# Shaping a Nanobody to a Helical Surface of a DUF86 Protein

A glutamate projects from a helix of the DUF86 domain-containing protein of Thermogladius, and the starting nanobody surrounds it with serine hydroxyls, an arginine and nonpolar rings. All structures and binding outcomes described here come from computation, not from measurement.

Target sequence: MSSLSLEDMLTSLKKLVDDFEEIIDFAKGIRYASDRKLIKGFIQRLSNALDKTSWLLEEYGKATTGDPLMLKYIQTYHAYLTMVTIPYLKDLLYEALFELEKKGFREECDDLRVLRDRISLFLKASVEV

Starting nanobody: QVQLVESGGGSVQAGGSLRLSCAASGNISIIYAMGWFRQAPGKEREGVAALSTRSGSTYYADSVKGRFTVSLDNAKNTVYLQMNSLKPEDTALYYCAAGYIFVPGKALREEFYVYWGQGTQVTVSA

Co-folded model of the target and the binder:
Amino acid sequence: MSSLSLEDMLTSLKKLVDDFEEIIDFAKGIRYASDRKLIKGFIQRLSNALDKTSWLLEEYGKATTGDPLMLKYIQTYHAYLTMVTIPYLKDLLYEALFELEKKGFREECDDLRVLRDRISLFLKASVEV
Amino acid sequence: QVQLVESGGGSVQAGGSLRLSCAASGNISIIYAMGWFRQAPGKEREGVAALSTRSGSTYYADSVKGRFTVSLDNAKNTVYLQMNSLKPEDTALYYCAAGYIFVPGKALREEFYVYWGQGTQVTVSA
């Protein structure tokens, strides 16, 4: 079993933070959506980012040795992602679900609830590390 | 949604073997952890074995190391628990569980598992 190098992990975390920042911008407007395609597009983007998050958190938990400075940067990006970026997105999703349920986007809201639950578990895992 | 269906439970004498199966269906692409848990009468449910669906990494409770093996058949989306050298204290209701994240060092903690099967009974007589 090969582990991700610390340099590759840091690069991936930086990119994931950027991906989530774009998703947050998308999420700010999704509660106002009346176009089902827009909601589905958002679901796909968030799902893809969470798949990358699942992968990186597993690799992060395996990281035990290496350059101390590199490990510090990895911890910083991981903390920013899990303590700032993702919690804010969770709040935006809560607001979006409240509004979109009123509009009858039942299938999309079911999908969004799964994504919200994934986020909650990621946050739980991160706090206890 | 994800559905988990366990099978393979039964009665066996101490020293015997059983193989549990857990077939996963539905939106399984978001499942990154598969685990086996058990609950004996009057006891707390405990993690037995877990597997990462991405890396294949496995984790075992100390009480079952060397006797139990967890494995995954990706083609069938089925996780197995091979139980050898069974003891009366292995008697329990065994649950399959699935989660969105595999957490090294915490893979046997039930709070990281979202989807659960109905359980299959394993009884080991002296």
């Amino acid at each position: 079993m090969s582990s991700l190098s610390l340099e590759d992990m840091l690069t991936s975390l930086k990119k994931l933070v950027d991906d989530f920042e774009e998703i947050i911008d998308f999420a700010k407007g999704i509660r106002y959506a009346s176009d089902r395609k827009l909601i589905k597009g958002f679901i796909q983007r968030l799902s893809n980012a969470l798949d990358k998050t699942s992968w990186l958190l597993e690799e992060y938990g395996k990281a035990t040795t290496g350059d101390p400075l590199m490990l510090k940067y990895i911890q910083t990006y991981h903390a920013y992602l899990t303590m700032v970026t993702i919690p804010y997105l969770k709040d935006l999703l809560y607001e979006a679900l409240f509004e979109l349920e009123k509009k009858g986007f039942r299938e999309e809201c079911d999908d969004l609830r799964v994504l919200r639950d994934r986020i909650s578990l990621f946050l739980k895992a991160s706090v206890e590390v | 949604q994800v559905q988990l269906v366990e099978s393979g439970g039964g009665s066996v004498q101490a020293g015997g073997s059983l193989r549990l199966s857990c077939a996963a269906s539905g939106n399984i692409s978001i499942i990154y952890a598969m685990g086996w848990f058990r609950q004996a009468p009057g006891k707390e449910r405990e993690g037995v074995a877990a597997l990462s669906t991405r890396s294949g990494s496995t984790y075992y409770a100390d009480s079952v190391k060397g006797r139990f093996t967890v494995s995954l058949d990706n083609a069938k989306n089925t996780v197995y628990l091979q139980m050898n050298s069974l003891k009366p204290e292995d008697t329990a209701l065994y649950y399959c569980a699935a989660g969105y994240i595999f957490v090294p060092g915490k893979a046997l903690r039930e709070e990281f598992y979202v989807y659960w099967g109905q359980g299959t009974q394993v009884t080991v007589s002296a």

Residues are numbered sequentially along each chain, not by an antibody convention. The glutamate is target Glu58, which meets the binder's CDR2 and CDR3 loops. CDR3 also covers a second helical stretch of the target, running from Arg118 to Glu128. Each variant is made from the best design so far, called the reference, and compared with it.

## The acidic sites at Glu58 and Glu128

The mutation under evaluation is arginine 54 to valine, and the result is a looser predicted binder than the reference. Binder Arg54 lies against target Trp55 and forms salt bridges with Glu58 and Glu59, despite the nearby positive charge of Lys62. The valine variant cannot be placed reliably, so the loss of charge pairing is only a likely explanation.

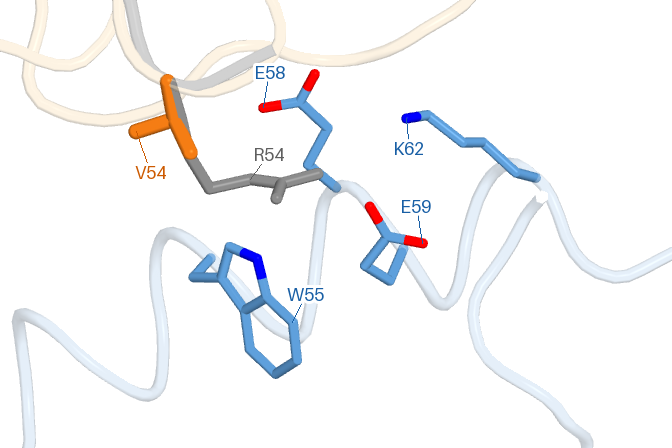
Arginine 54 to valine, with the old side chain gray, the new one orange, and target Trp55, Glu58, Glu59 and Lys62 blue. Each close-up shows one of several predicted models, with close polar atoms joined by dashes; the text follows the consensus of the predictions, so the two can differ.

In the phenylalanine 112 to tyrosine variant, predicted recognition of the target is better. The ring still rests on target Lys124 and Ala125, but now also reaches Leu121 and makes a hydrogen bond to Glu128. Binder Ile101 gains contact with Leu121 too. The hydroxyl appears to add a polar anchor without sacrificing packing, and this variant becomes the reference.

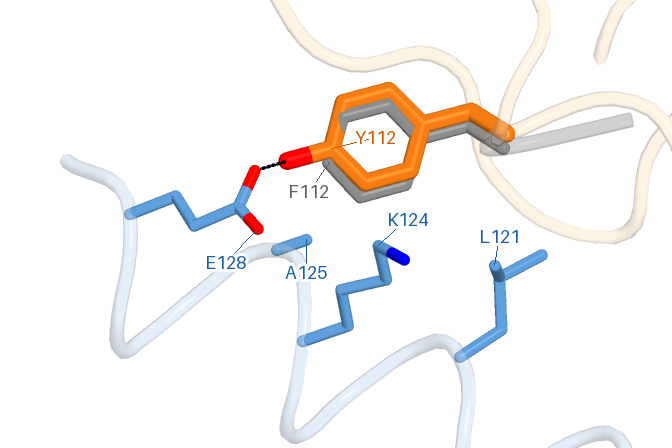
Phenylalanine 112 to tyrosine, beside target Leu121, Lys124, Ala125 and Glu128.

Of the reference and the serine 52 to arginine variant, the better predicted binder is the reference, by far. Binder Ser52 hydrogen-bonds to target Glu58, whereas arginine yields no dependable structure. Its charge should suit a glutamate, but its long side chain may not fit where serine does.

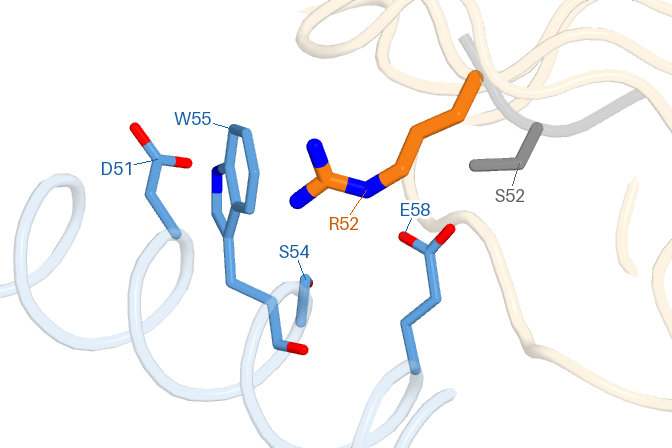
Serine 52 to arginine, with target Asp51, Ser54, Trp55 and Glu58.

## CDR3 across the helices

Here the mutation is glutamate 111 to tyrosine, and the resulting nanobody is predicted to bind far more loosely than the reference. Binder Glu111 leans on target Lys124 while sitting near the like-charged Glu128. The variant's binding geometry is uncertain, but attraction to the lysine may matter more than relief of that repulsion.

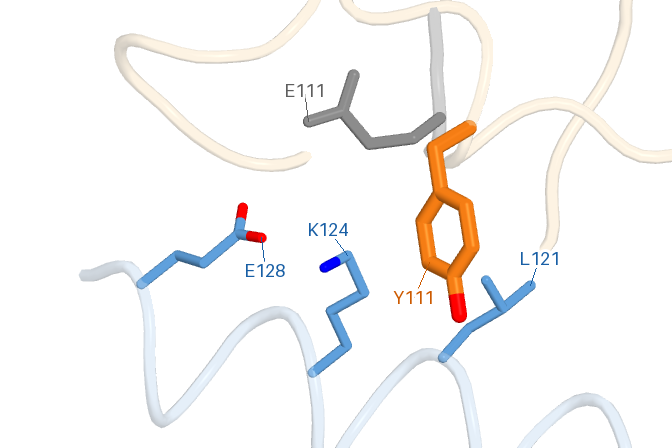
Glutamate 111 to tyrosine, near target Leu121, Lys124 and Glu128.

In the variant combining tyrosine 100 to phenylalanine with valine 103 to alanine, computed recognition is far poorer. Binder Tyr100 lies against target Asp117, Arg118 and Leu121 and makes a backbone hydrogen bond to Ser54, while binder Val103 only grazes Ala125. Without a trustworthy structure or separate mutations, the loss cannot be assigned to either change.

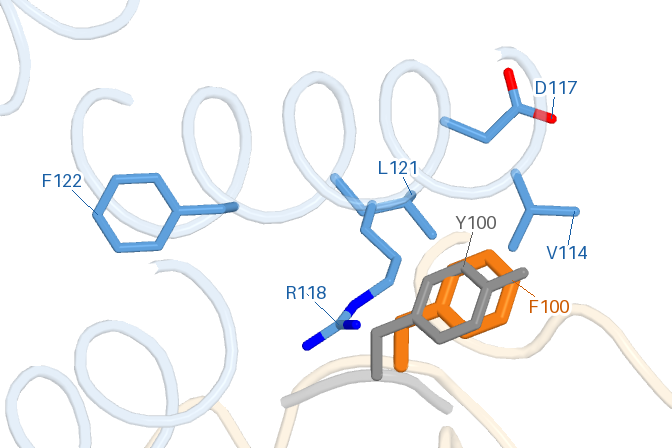
Tyrosine 100 to phenylalanine, among target Val114, Asp117, Arg118, Leu121 and Phe122.

Between the reference and the proline 104 to aspartate variant, the reference is expected to bind far better. Binder Pro104 sits against target Glu58 and Gly61. No clear arrangement emerges for aspartate, although a carboxylate so near Glu58 would plausibly be repelled.

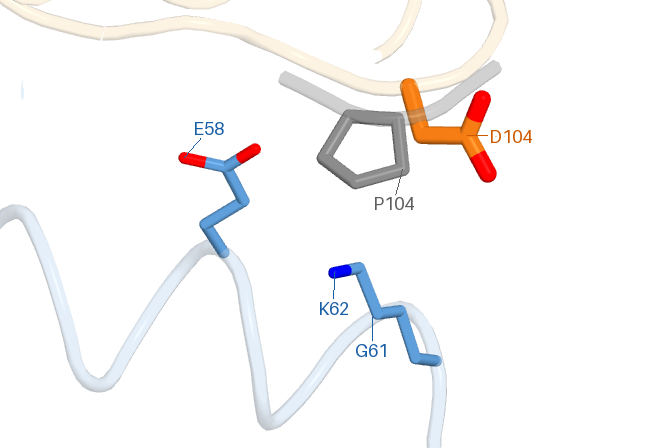
Proline 104 to aspartate, beside target Glu58, Gly61 and Lys62.

## CDR1 and the base of CDR3

With isoleucine 30 to glycine under evaluation, the result is a tighter predicted binder than the reference. Binder Ile30 rests on target Arg118, whereas glycine only brushes Arg118 and Asp51. Binder Tyr32 moves its hydrogen bond from Asp51 to Glu58 and settles against Trp55 and Glu58, while binder Tyr100 loses contact with Asp117 and Leu121. Glycine may free CDR1 to position Tyr32 more favorably. The mutation is carried forward.

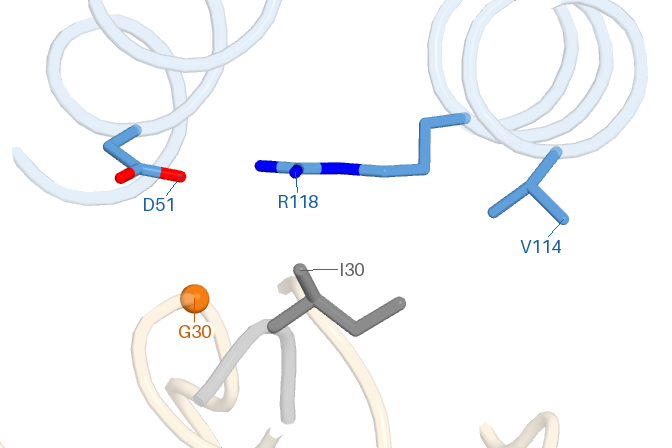
Isoleucine 30 to glycine, with target Asp51, Val114 and Arg118.

In the glycine 99 to serine variant, modelled recognition is better. Binder Gly99 has no persistent target contact, and serine merely skims target Leu121. Elsewhere, binder Glu111 picks up packing against Lys124, and Tyr112 against Glu128. The benefit may therefore be indirect, through the shape of CDR3. Ser99 joins the reference.

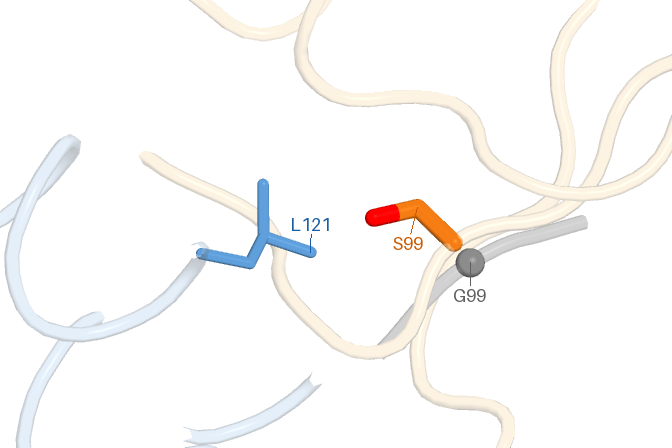
Glycine 99 to serine, near target Leu121.

## The loops around Glu58

When serine 52 to arginine is compared with this updated reference, the reference is by far the better predicted binder. Binder Ser52 still hydrogen-bonds to target Glu58, and arginine again gives no reliable placement. The repeated result suggests a local restriction that the intervening mutations do not relieve.

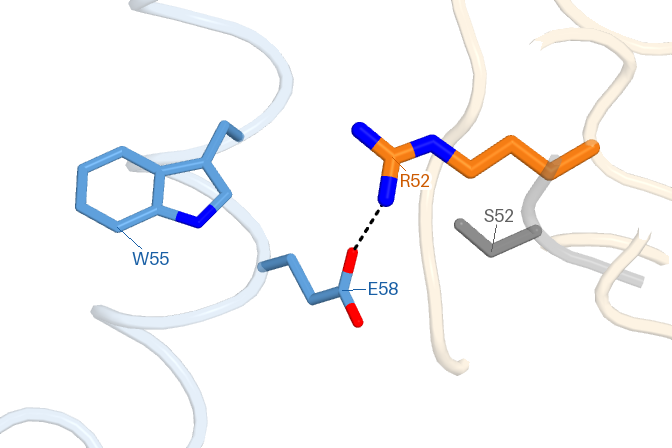
Serine 52 to arginine, beside target Trp55 and Glu58.

Tyrosine 32 to asparagine and phenylalanine 102 to asparagine are evaluated together, and the resulting binder is predicted to be far looser. Binder Asn32 contacts and hydrogen-bonds to target Ser54 but lacks tyrosine's hold on Trp55 and Glu58. Binder Asn102 stays against Glu58 and adds a hydrogen bond. Elsewhere in the binder, Ser57 loses its hydrogen bond to Glu58, Pro104 leaves Gly61, and Tyr112 loses packing against Glu128. New hydrogen bonds apparently do not replace the aromatic surfaces, though neither mutation is tested alone.

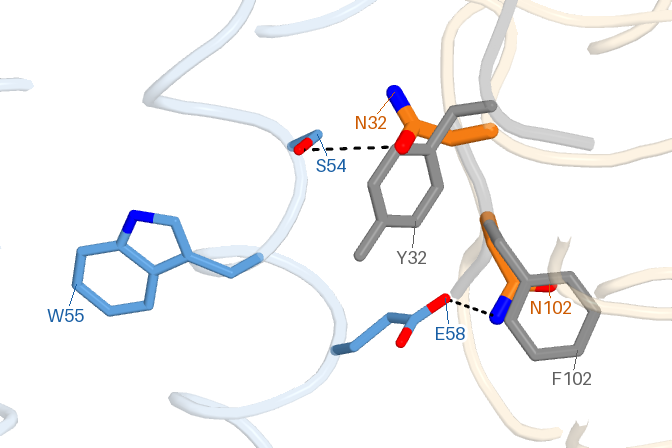
Tyrosine 32 to asparagine and phenylalanine 102 to asparagine, with target Ser54, Trp55 and Glu58.

In the variant pairing proline 104 to lysine with arginine 109 to proline, predicted recognition is much poorer. Binder Lys104 keeps contact with target Glu58 and forms a salt bridge with Glu59, but leaves Gly61 and approaches the like-charged Lys62. Pro109 gives up arginine's salt bridge with target Glu128. Binder Ile101, Lys106 and Glu111 also lose contacts, while Val103 and Tyr112 gain some. This suggests a rearranged CDR3, for which either mutation could be responsible.

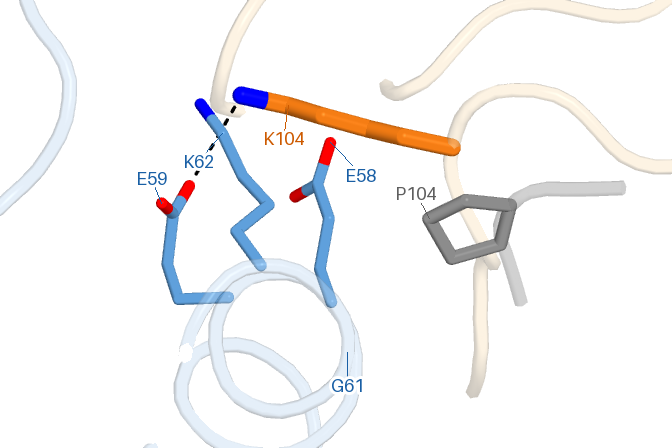
Proline 104 to lysine, among target Glu58, Glu59, Gly61 and Lys62.

## The packing surface of CDR3

Of the reference and the tyrosine 100 to arginine variant, the reference is computed to bind much better. In it, binder Tyr100 lies on target Arg118 and Leu121 and keeps its backbone hydrogen bond to Ser54. The variant's structure is unresolved, but arginine would remove the ring and could bring positive charge close to Arg118.

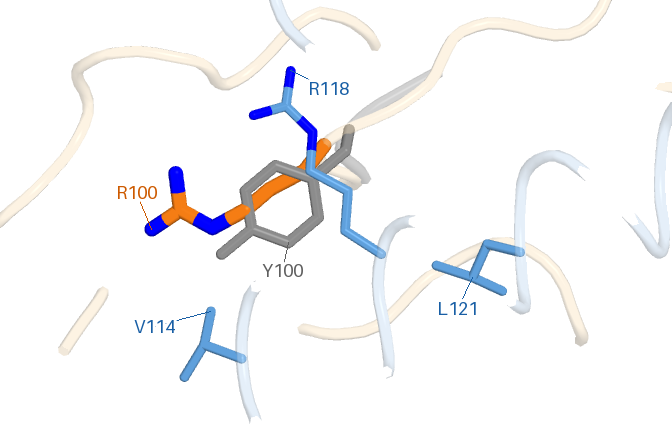
Tyrosine 100 to arginine, near target Val114, Arg118 and Leu121.

The mutation now examined is tyrosine 100 to threonine, and it gives a far looser predicted binder. No convincing complex emerges, but threonine is probably too short to cover target Arg118 and Leu121. Every replacement tried here removes the phenolic side chain, which suggests that tyrosine itself suits this surface.

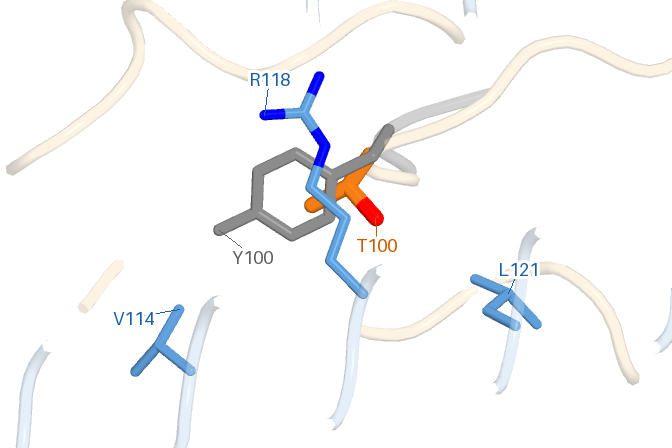
Tyrosine 100 to threonine, with target Val114, Arg118 and Leu121.

In the tyrosine 112 to leucine variant, expected recognition is poorer. Leucine contacts target Leu121, Lys124 and Ala125 but loses tyrosine's packing and hydrogen bond with Glu128. Binder Tyr32 and Ser57 also release target Glu58. New contacts from binder Lys106, Glu111 and Val114 apparently fail to compensate. As with phenylalanine, the missing reach to Glu128 may be the drawback.

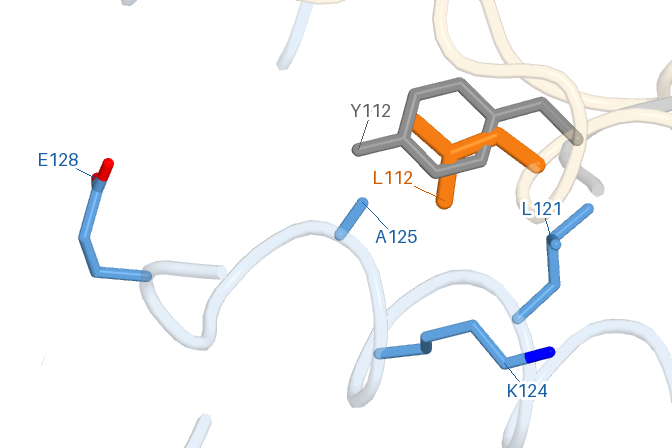
Tyrosine 112 to leucine, beside target Leu121, Lys124, Ala125 and Glu128.

Of the reference and the proline 104 to methionine variant, neither is clearly the better predicted binder, so the reference stays. Methionine gives up proline's contacts with target Glu58 and Gly61 and finds no lasting partner, while binder Val103 gains contact with target Val129. Proline's packing thus seems dispensable, which points toward charge as the problem with aspartate.

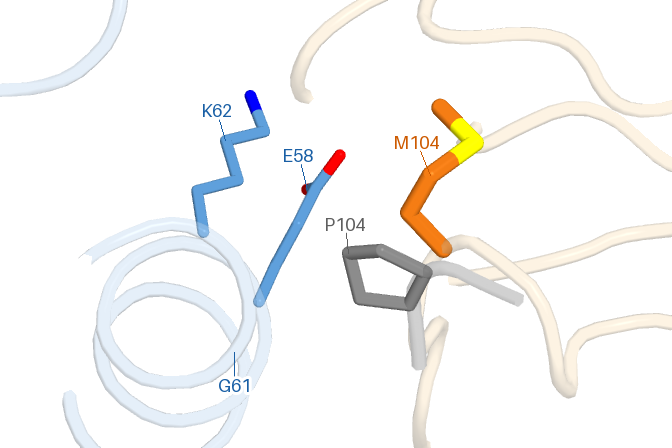
Proline 104 to methionine, near target Glu58, Gly61 and Lys62.

Glutamate 111 to aspartate and tyrosine 112 to tryptophan are evaluated together, and the result is a tighter predicted binder. Binder Asp111 forms a salt bridge with target Lys124 and avoids glutamate's close approach to Glu128. Trp112 covers Lys124, Ala125 and Glu128, giving up tyrosine's hydrogen bond and its Leu121 contact. Binder Lys106 gains a salt bridge with Glu128, although Arg109 nears the like-charged Lys124 and Val103 leaves target Leu57. Better charge pairing and a broader ring may both contribute, but their effects are not separated. Both mutations are kept.

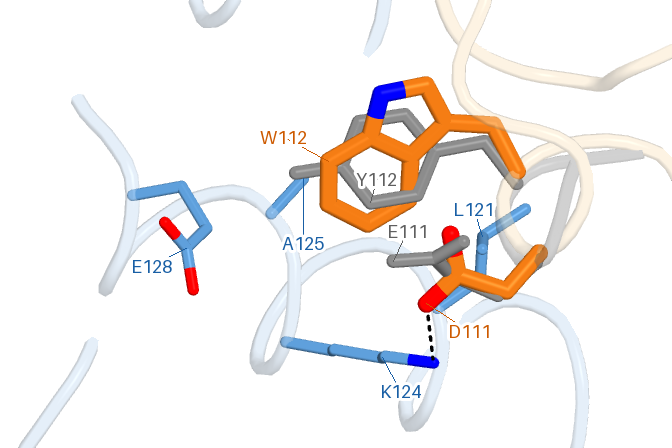
Glutamate 111 to aspartate and tyrosine 112 to tryptophan, with target Leu121, Lys124, Ala125 and Glu128.

## The whole interface

The best design combines isoleucine 30 to glycine, glycine 99 to serine, glutamate 111 to aspartate and phenylalanine 112 to tryptophan. It is predicted to bind far better than the starting nanobody, and its interface is modelled with confidence.

Final nanobody: QVQLVESGGGSVQAGGSLRLSCAASGNISGIYAMGWFRQAPGKEREGVAALSTRSGSTYYADSVKGRFTVSLDNAKNTVYLQMNSLKPEDTALYYCAASYIFVPGKALREDWYVYWGQGTQVTVSA

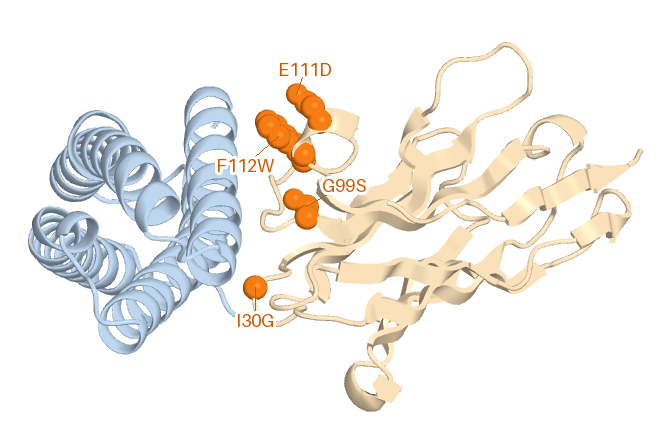
The final complex, with the target pale blue, the binder pale orange and side chains that differ from the start as orange spheres.

Around target Glu58, the predictions favor hydroxyl groups and aromatic rings: binder Tyr32, Ser55 and Ser57 supply hydrogen bonds, and Phe102 adds packing. They also favor keeping Ser52 and Arg54, with glycine at position 30 and serine at 99, the latter pair probably acting through loop shape. Binder Tyr100 covers target Arg118 and Leu121, while the hydrophobic Ile101 spans Leu57 and Leu121.

At target Lys124 and Glu128, the favored binder offers an acid at position 111, the positive charges of Lys106 and Arg109, and a large aromatic residue at 112 that reaches Glu128. Position 104 accepts proline or methionine. The predictions argue against arginine at 52, aspartate at 104, tyrosine at 111, replacing Tyr100, and exchanging the rings at both 32 and 102 for small polar side chains.